# Side-chain replacements in a minibinder designed against NrdI

NrdI is a flavodoxin-like protein that helps assemble the metal cofactor of class Ib ribonucleotide reductase. The site addressed here is built mostly from loops and mixes charged, polar and hydrophobic side chains.

Target sequence: MKPIRILFISIEGNTRNFITHLTQFAEKQHSEDSEKPLIEATEISEQSDFEKETKDYFCFVPTYLDGGNGIDTGVKELMTNVMGEYIAYSTNRNHLIGVVGSGNKNFNEQYCLTAKRYASDYEAPFLADYELRGVPRDEPRVYNALLERLTEVVAEEA

Starting 88-residue binder: SLELVEQIIDALKNGTLTKEQTAEKIRELIEDVVALQEEFEYDIPMNFLQQVDYYLIRVRFGLPIPDENKEKTVEALKEVYDVLERIQ

In silico complex, binder last:
Amino acid sequence: MKPIRILFISIEGNTRNFITHLTQFAEKQHSEDSEKPLIEATEISEQSDFEKETKDYFCFVPTYLDGGNGIDTGVKELMTNVMGEYIAYSTNRNHLIGVVGSGNKNFNEQYCLTAKRYASDYEAPFLADYELRGVPRDEPRVYNALLERLTEVVAEEA
Amino acid sequence: SLELVEQIIDALKNGTLTKEQTAEKIRELIEDVVALQEEFEYDIPMNFLQQVDYYLIRVRFGLPIPDENKEKTVEALKEVYDVLERIQ
Repeated sequence: MKPIRILFISIEGNTRNFITHLTQFAEKQHSEDSEKPLIEATEISEQSDFEKETKDYFCFVPTYLDGGNGIDTGVKELMTNVMGEYIAYSTNRNHLIGVVGSGNKNFNEQYCLTAKRYASDYEAPFLADYELRGVPRDEPRVYNALLERLTEVVAEEA
Repeated sequence: SLELVEQIIDALKNGTLTKEQTAEKIRELIEDVVALQEEFEYDIPMNFLQQVDYYLIRVRFGLPIPDENKEKTVEALKEVYDVLERIQ
């Protein structure tokens, strides 16, 4: 099975922490069943060189928005813009096969809005969510969502 | 980590630290709490994570933090204090 490739951006360390735990979960899954893929994760930041992606990947993006209600005002993405720019660079959007969002549920309608907008704008499914840095029970749920999507994509390419 | 919680509460109530200094202490506390969760198999209170996330983002953007939200953060910190006291 191809590795699960993840591009992610992290602002306060929440996403980075979850990706670390998810990668460890994948290692355990793979050690118990060699058909369960490993995770190859790359952090995107303002310091990243923009490179052409030639393999399918998932995007993990937290939601941080500029004021407003997140519906018809104040929907400006803050600090995570470079992820969207990276996906839009060259042919990179053609390899995006799913989006996972995170956020703070205290923000109601704004919860995971950035990830949902990426899914809509780049025509890739919004696959899963978790709050902030997640909890242990989020790991199998998110991993299985990624694996199911990867299996679907591989079958379609056949 | 108990002393760190007390320092943060004091900063929020009495202004003993700048917003930036308070944010750095909060980040330090998050790392301590995460490490202890892994060692002692307890769940970090989600309310704590929600309140400090709001605080940290407001500081990062240079936005004011309403008194109501400072109060909620103090209450979340008291909850964390109680948890830390039990496992130590």

All structures and binding outcomes described here are computed predictions, not measurements.

In the starting model, binder helix 3 runs along target loops containing I11, E12, Y64, L78, M79, N104 and F107, and also meets target E131 and L132. Binder helix 2 reaches target E12 and H21. Every replacement is made in the binder, and each variant is built on and compared with the incumbent, the best design up to that point.

## Variant 1: Q50D

Predicted binding after Q50D is weaker. Binder Q50 forms hydrogen bonds with target E131 and, through a backbone contact, with N104, while lying against N106 and L132. The variant cannot be placed reliably on the target, so its contacts are unknown. Aspartate is shorter than glutamine and cannot donate a hydrogen bond, and its negative charge plausibly suits E131 poorly. The starting design remains the incumbent.

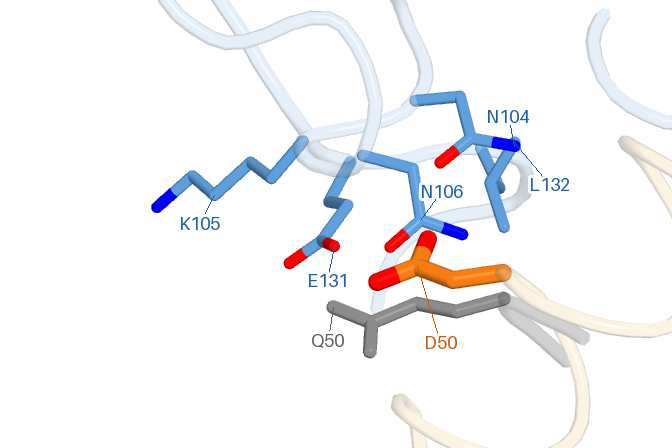
Q50D beside target N104, N106, E131 and L132, with the old side chain in gray, the new one in orange and target residues in blue. Only one of the repeated predictions is pictured each time, with dashes for its possible hydrogen bonds; only those that persist from model to model count as bonds in the text.

## Variant 2: Q51N/I57V

The binder is altered by Q51N/I57V, and its modelled grip on the target loosens. In helix 3, Q51 only grazes target N106, whereas I57 rests against the ring of target Y64. Each replacement removes a carbon, and the model yields no dependable complex. Poorer coverage of Y64 is a reasonable guess, but the two effects cannot be separated. Neither replacement is kept.

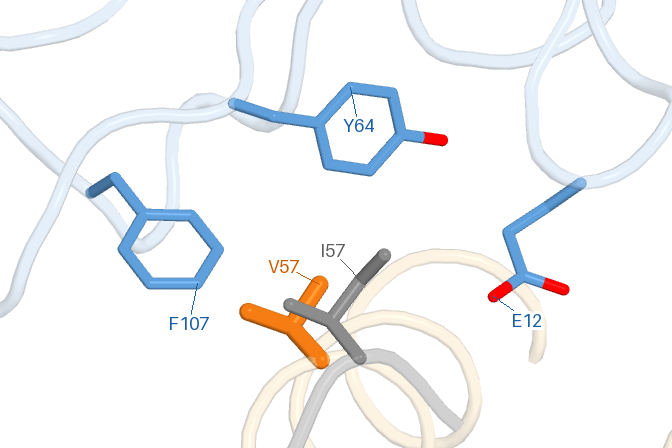
I57V near target E12, Y64 and F107.

## Variant 3: I30G/L49I

I30G/L49I greatly weakens predicted binding. I30 in helix 2 lightly brushes target R133, and L49 in helix 3 brushes L132 and R133. The variant has no trustworthy bound arrangement, and such marginal contacts do not explain so large a loss. Glycine and β-branched isoleucine both favor helices less than the residues they replace, so the binder's own fold may suffer. The pair is discarded.

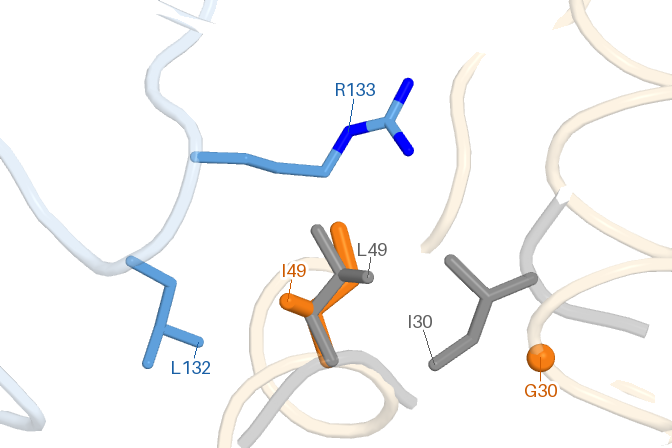
I30G and L49I near target L132 and R133.

## Variant 4: E38H

The E38H variant's predicted affinity is roughly maintained. In helix 2, E38 touches and hydrogen-bonds to target H21. Histidine keeps the touch but loses that bond, instead meeting target P136 and hydrogen-bonding to E139. Elsewhere, binder I30 settles against target R133, binder Q37 meets P136, and binder D43 forms a salt bridge with R137. These additions bring no net advantage, a reminder that more contacts need not mean a better design. The incumbent is unchanged.

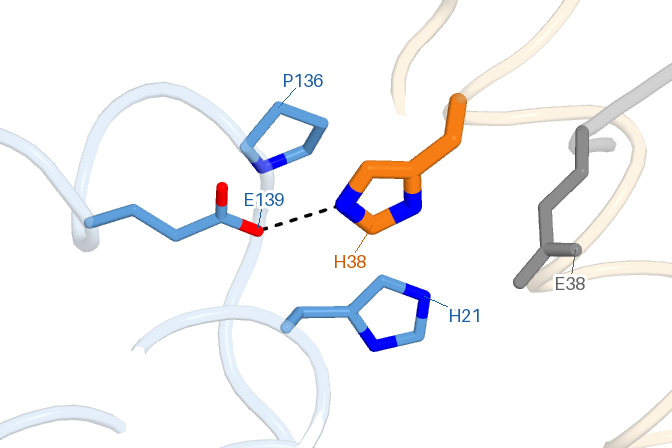
E38H with target H21, P136 and E139.

## Variant 5: I30L/E31D

For I30L/E31D, the predicted outcome is a loss of affinity. Both positions lie in helix 2, where I30 is at the fringe of target R133 and E31 has no persistent partner on the target. The variant's placement is uncertain, and the original contacts offer no clear explanation. Aspartate's lower helix propensity could contribute. Both replacements are dropped.

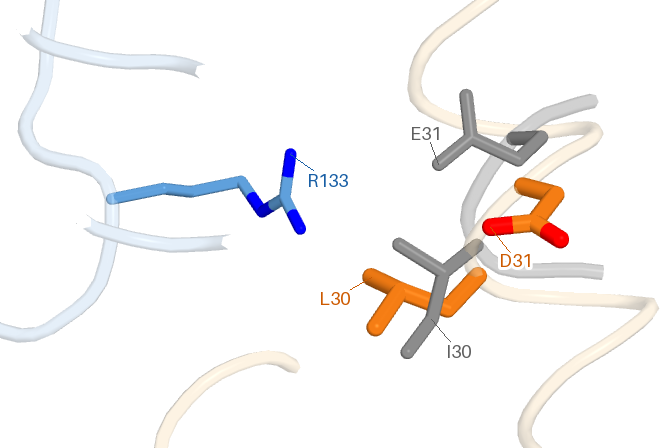
I30L and E31D near target R133.

## Variant 6: R60M

R60M seems, in the model, to hurt binding. R60 in helix 3 forms a salt bridge with target E12, donates a hydrogen bond to the backbone of I11, and lies against I11 and M79. Methionine offers a long nonpolar chain but neither the charge nor the donor groups, which probably explains the decline, although no reliable complex is available to check. Arginine stays.

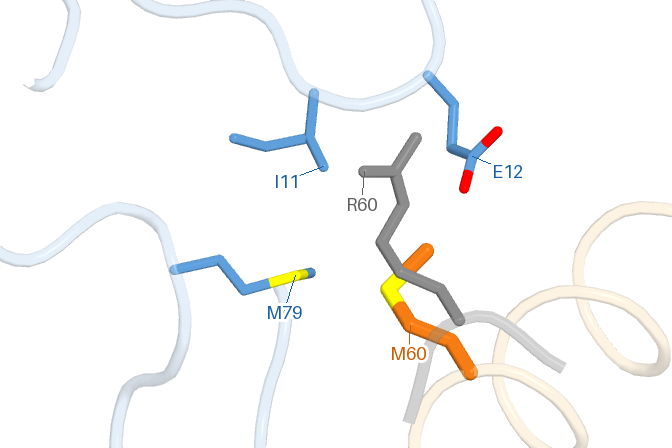
R60M beside target I11, E12 and M79.

## Variant 7: R27K/V34Y

Binding after R27K/V34Y is expected to be weaker. In helix 2, R27 makes a salt bridge with target E12, and V34 sits just within reach of target N17 and R133. The model does not settle on a position for the variant. Lysine keeps the charge but changes its reach and geometry, while tyrosine adds considerable bulk; either could be responsible. The pair is not adopted.

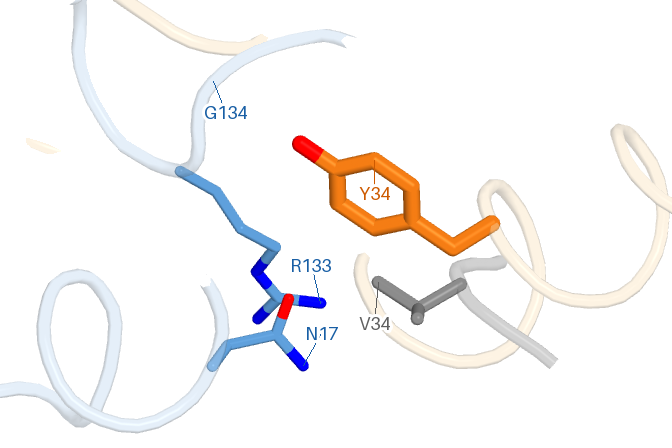
V34Y near target N17, R133 and G134.

## Variant 8: R27Q/E38H

With R27Q/E38H, the binder's predicted hold on the target loosens. Glutamine cannot reproduce the salt bridge from R27 to target E12, and histidine replaces the glutamate that bonds to target H21. No credible complex emerges. Because E38H alone is about neutral, the lost charge at position 27 is the likelier cause. The starting design is still the incumbent.

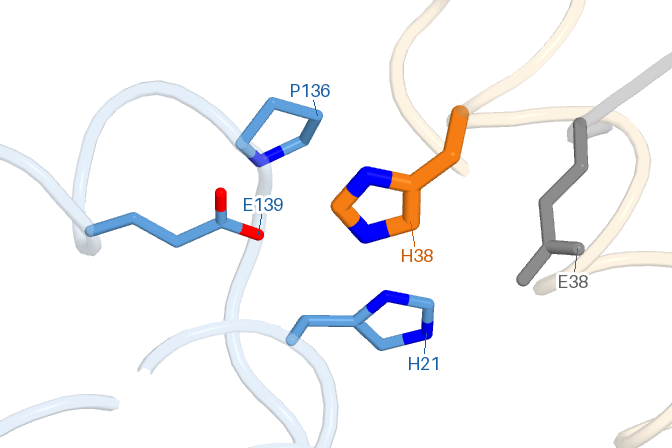
E38H with target H21, P136 and E139.

## Variant 9: V34D

V34D greatly improves predicted binding. Where valine only skims target N17 and R133, aspartate forms a salt bridge with R133, and binder I30 also comes to rest against that arginine. The likely explanation is that a short acidic side chain gives this positive residue a partner, securing helix 2 where it had little purchase. V34D is carried forward as the new incumbent.

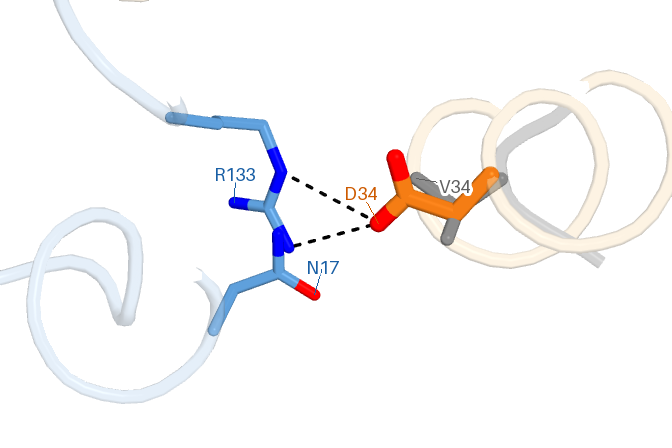
V34D beside target N17 and R133.

## Variant 10: Q50D

Built on the V34D incumbent, the Q50D variant's computed affinity falls sharply. This time the contacts can be read. D50 keeps the backbone hydrogen bond with target N104 and still touches N104 and L132, but loses the glutamine's contact with N106 and its hydrogen bond to E131. Its carboxylate now lies close to that of E131, suggesting that repulsion has replaced attraction. The same chemistry that suits position 34 thus appears unsuitable here, and Q50 is retained.

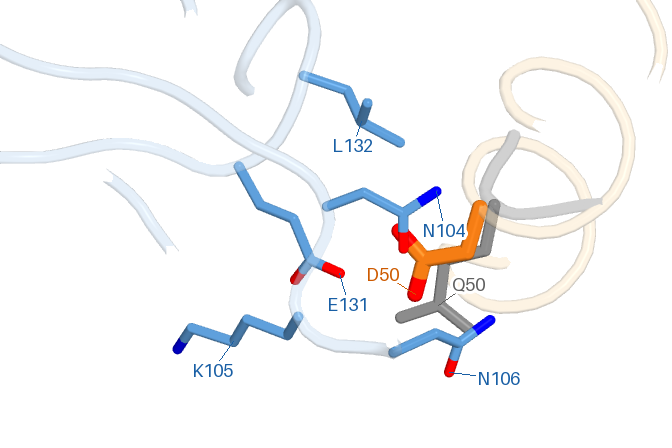
Q50D beside target N104, N106, E131 and L132.

## Variant 11: D53E/F61Y

The prediction for D53E/F61Y is a large loss of affinity. In helix 3 of the incumbent, D53 hydrogen-bonds to target Y64 and N104 and touches L132, while F61 leans on target L78 and M79. The variant cannot be positioned with confidence. A longer acid may overshoot its partners, or the added hydroxyl may fit poorly by the nonpolar pair; the blame cannot be assigned. Neither is kept.

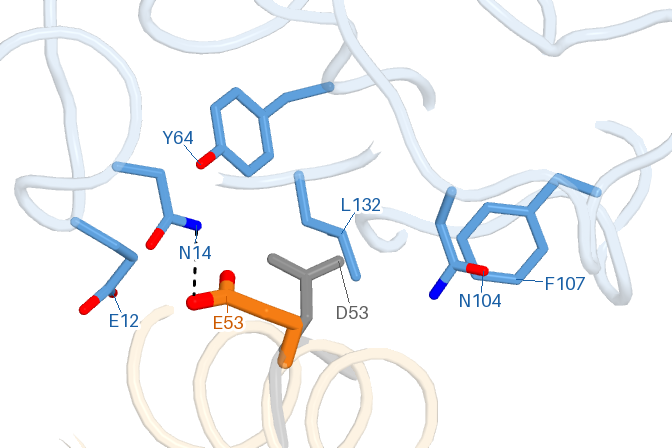
D53E among target N14, Y64, N104 and L132.

## Variant 12: R60V

R60V appears to impair modelled binding. Valine still touches target M79 but loses the arginine's salt bridge with E12 and all contact with I11, including the backbone hydrogen bond. Together with R60M, this suggests that nonpolar contact alone is insufficient at position 60, whether the side chain is long or short. The V34D design remains the incumbent.

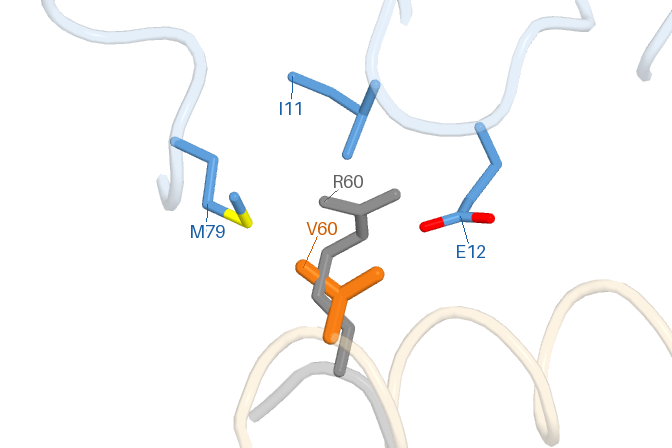
R60V beside target I11, E12 and M79.

## Variant 13: D53N/Y54M

Predicted binding after D53N/Y54M is much weaker. Asparagine removes the charge from the binder residue that bonds to target Y64 and N104, and methionine removes the ring that Y54 sets against target F107. With no dependable complex, disturbed hydrogen bonding and lost aromatic contact are both possible causes. The pair is rejected.

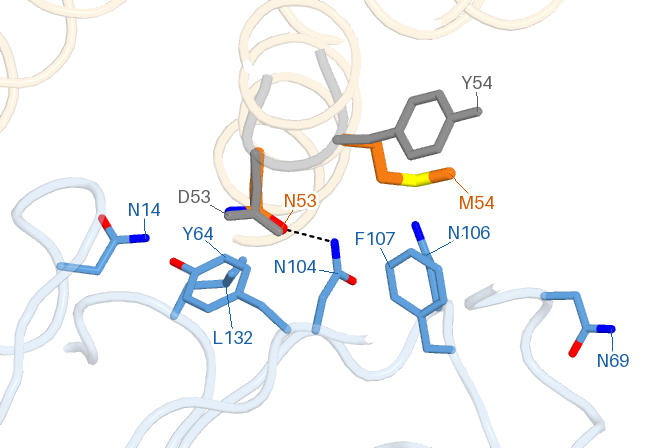
D53N and Y54M near target Y64, N104, F107 and L132.

## Variant 14: L49Y/F61Q

The binder is altered by L49Y/F61Q, and its predicted grip tightens. Y49 lies against target R133, as L49 does in the incumbent. Q61 gives up the phenylalanine's contacts with target L78 and M79 and instead hydrogen-bonds to the backbone of L65.

The surrounding interface also adjusts. Binder M46 gains contact with target L132, binder D53 with Y64, and binder I57 with F107. Binder I30 leaves R133, and binder Q50 no longer rests against N104 and N106, though its hydrogen bonds persist. A broad ring beside arginine and an amide beside loop backbone are both chemically sensible, but neither replacement is tested alone. Both are carried forward, making V34D/L49Y/F61Q the incumbent.

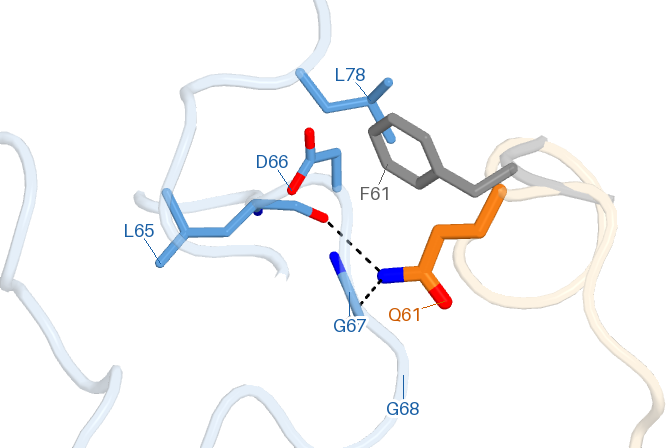
F61Q near target L65, D66, G67 and L78, with the old binder superposed on the new pose.

## Variant 15: D34V/Q50N

D34V/Q50N severely weakens computed binding. Valine touches target R133 but cannot form the salt bridge. N50 preserves the hydrogen bonds with target N104 and E131 and adds further contact with N104, although it no longer lies against E131. Given the earlier V34D result, losing the salt bridge probably accounts for much of the decline; the effect of asparagine alone is unknown. The incumbent stands.

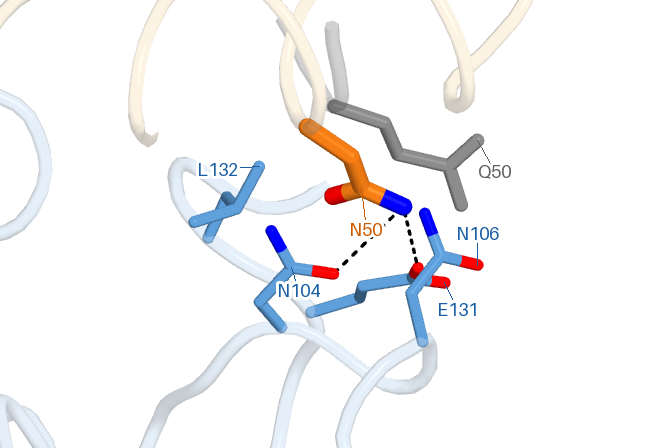
Q50N beside target N104, N106, E131 and L132.

## Variant 16: R60Y

The R60Y variant's predicted affinity decreases markedly. Tyrosine touches target E12 and M79 and hydrogen-bonds to E12, but the salt bridge and the contacts with I11 disappear. Binder Q61 gains contact with target D66, while binder D53 loses its hydrogen bond to N14 and its close fit against Y64. A neutral hydroxyl seems a poor substitute for arginine's charged group, and the ring may also disturb the fit nearby. R60 is retained.

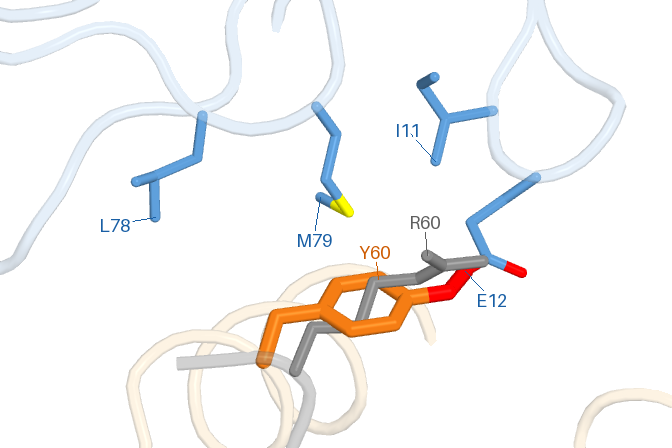
R60Y beside target I11, E12, L78 and M79.

## The resulting design

The best design overall is V34D/L49Y/F61Q, which has a confidently modelled interface and is predicted to bind far better than the starting design.

Final sequence: SLELVEQIIDALKNGTLTKEQTAEKIRELIEDVDALQEEFEYDIPMNFYQQVDYYLIRVRQGLPIPDENKEKTVEALKEVYDVLERIQ

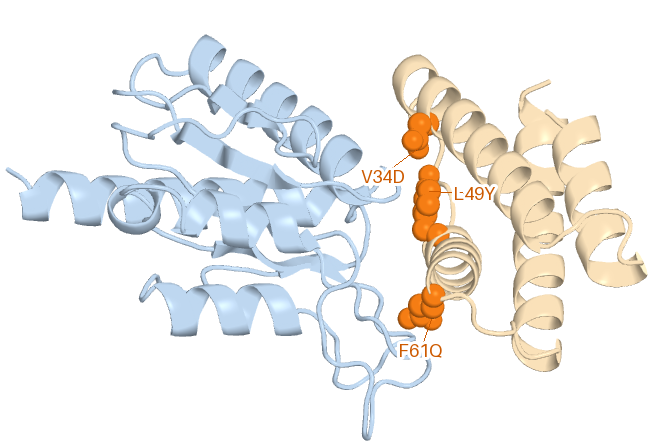
The whole final complex, with the target in pale blue, the binder in pale orange and the side chains changed by V34D, L49Y and F61Q as orange spheres.

## What the predictions favor against NrdI

The predictions favor matching the site's charges position by position. The clearest support is for binder D34 opposite target R133, binder R60 bridging target E12 and the I11 backbone, and neutral Q50 hydrogen-bonding to target E131. Binder R27 also pairs with E12, and appears worth keeping.

Along binder helix 3, the favored design places the short acid D53 among target N14, Y64 and N104. Binder M46, Y54, L56 and I57 supply close contact with target L132, F107, E12 and Y64, although their individual contributions are untested. Binder Y49 against target R133 and binder Q61 at the target L65 backbone are supported as a pair. Binder position 38 tolerates glutamate or histidine in the starting design.

The predictions argue against an acid at binder position 50, a return to valine at 34, and uncharged residues at 60. They also counsel caution over changing binder R27, I30 or D53, since even conservative replacements there fare poorly in the combinations tried.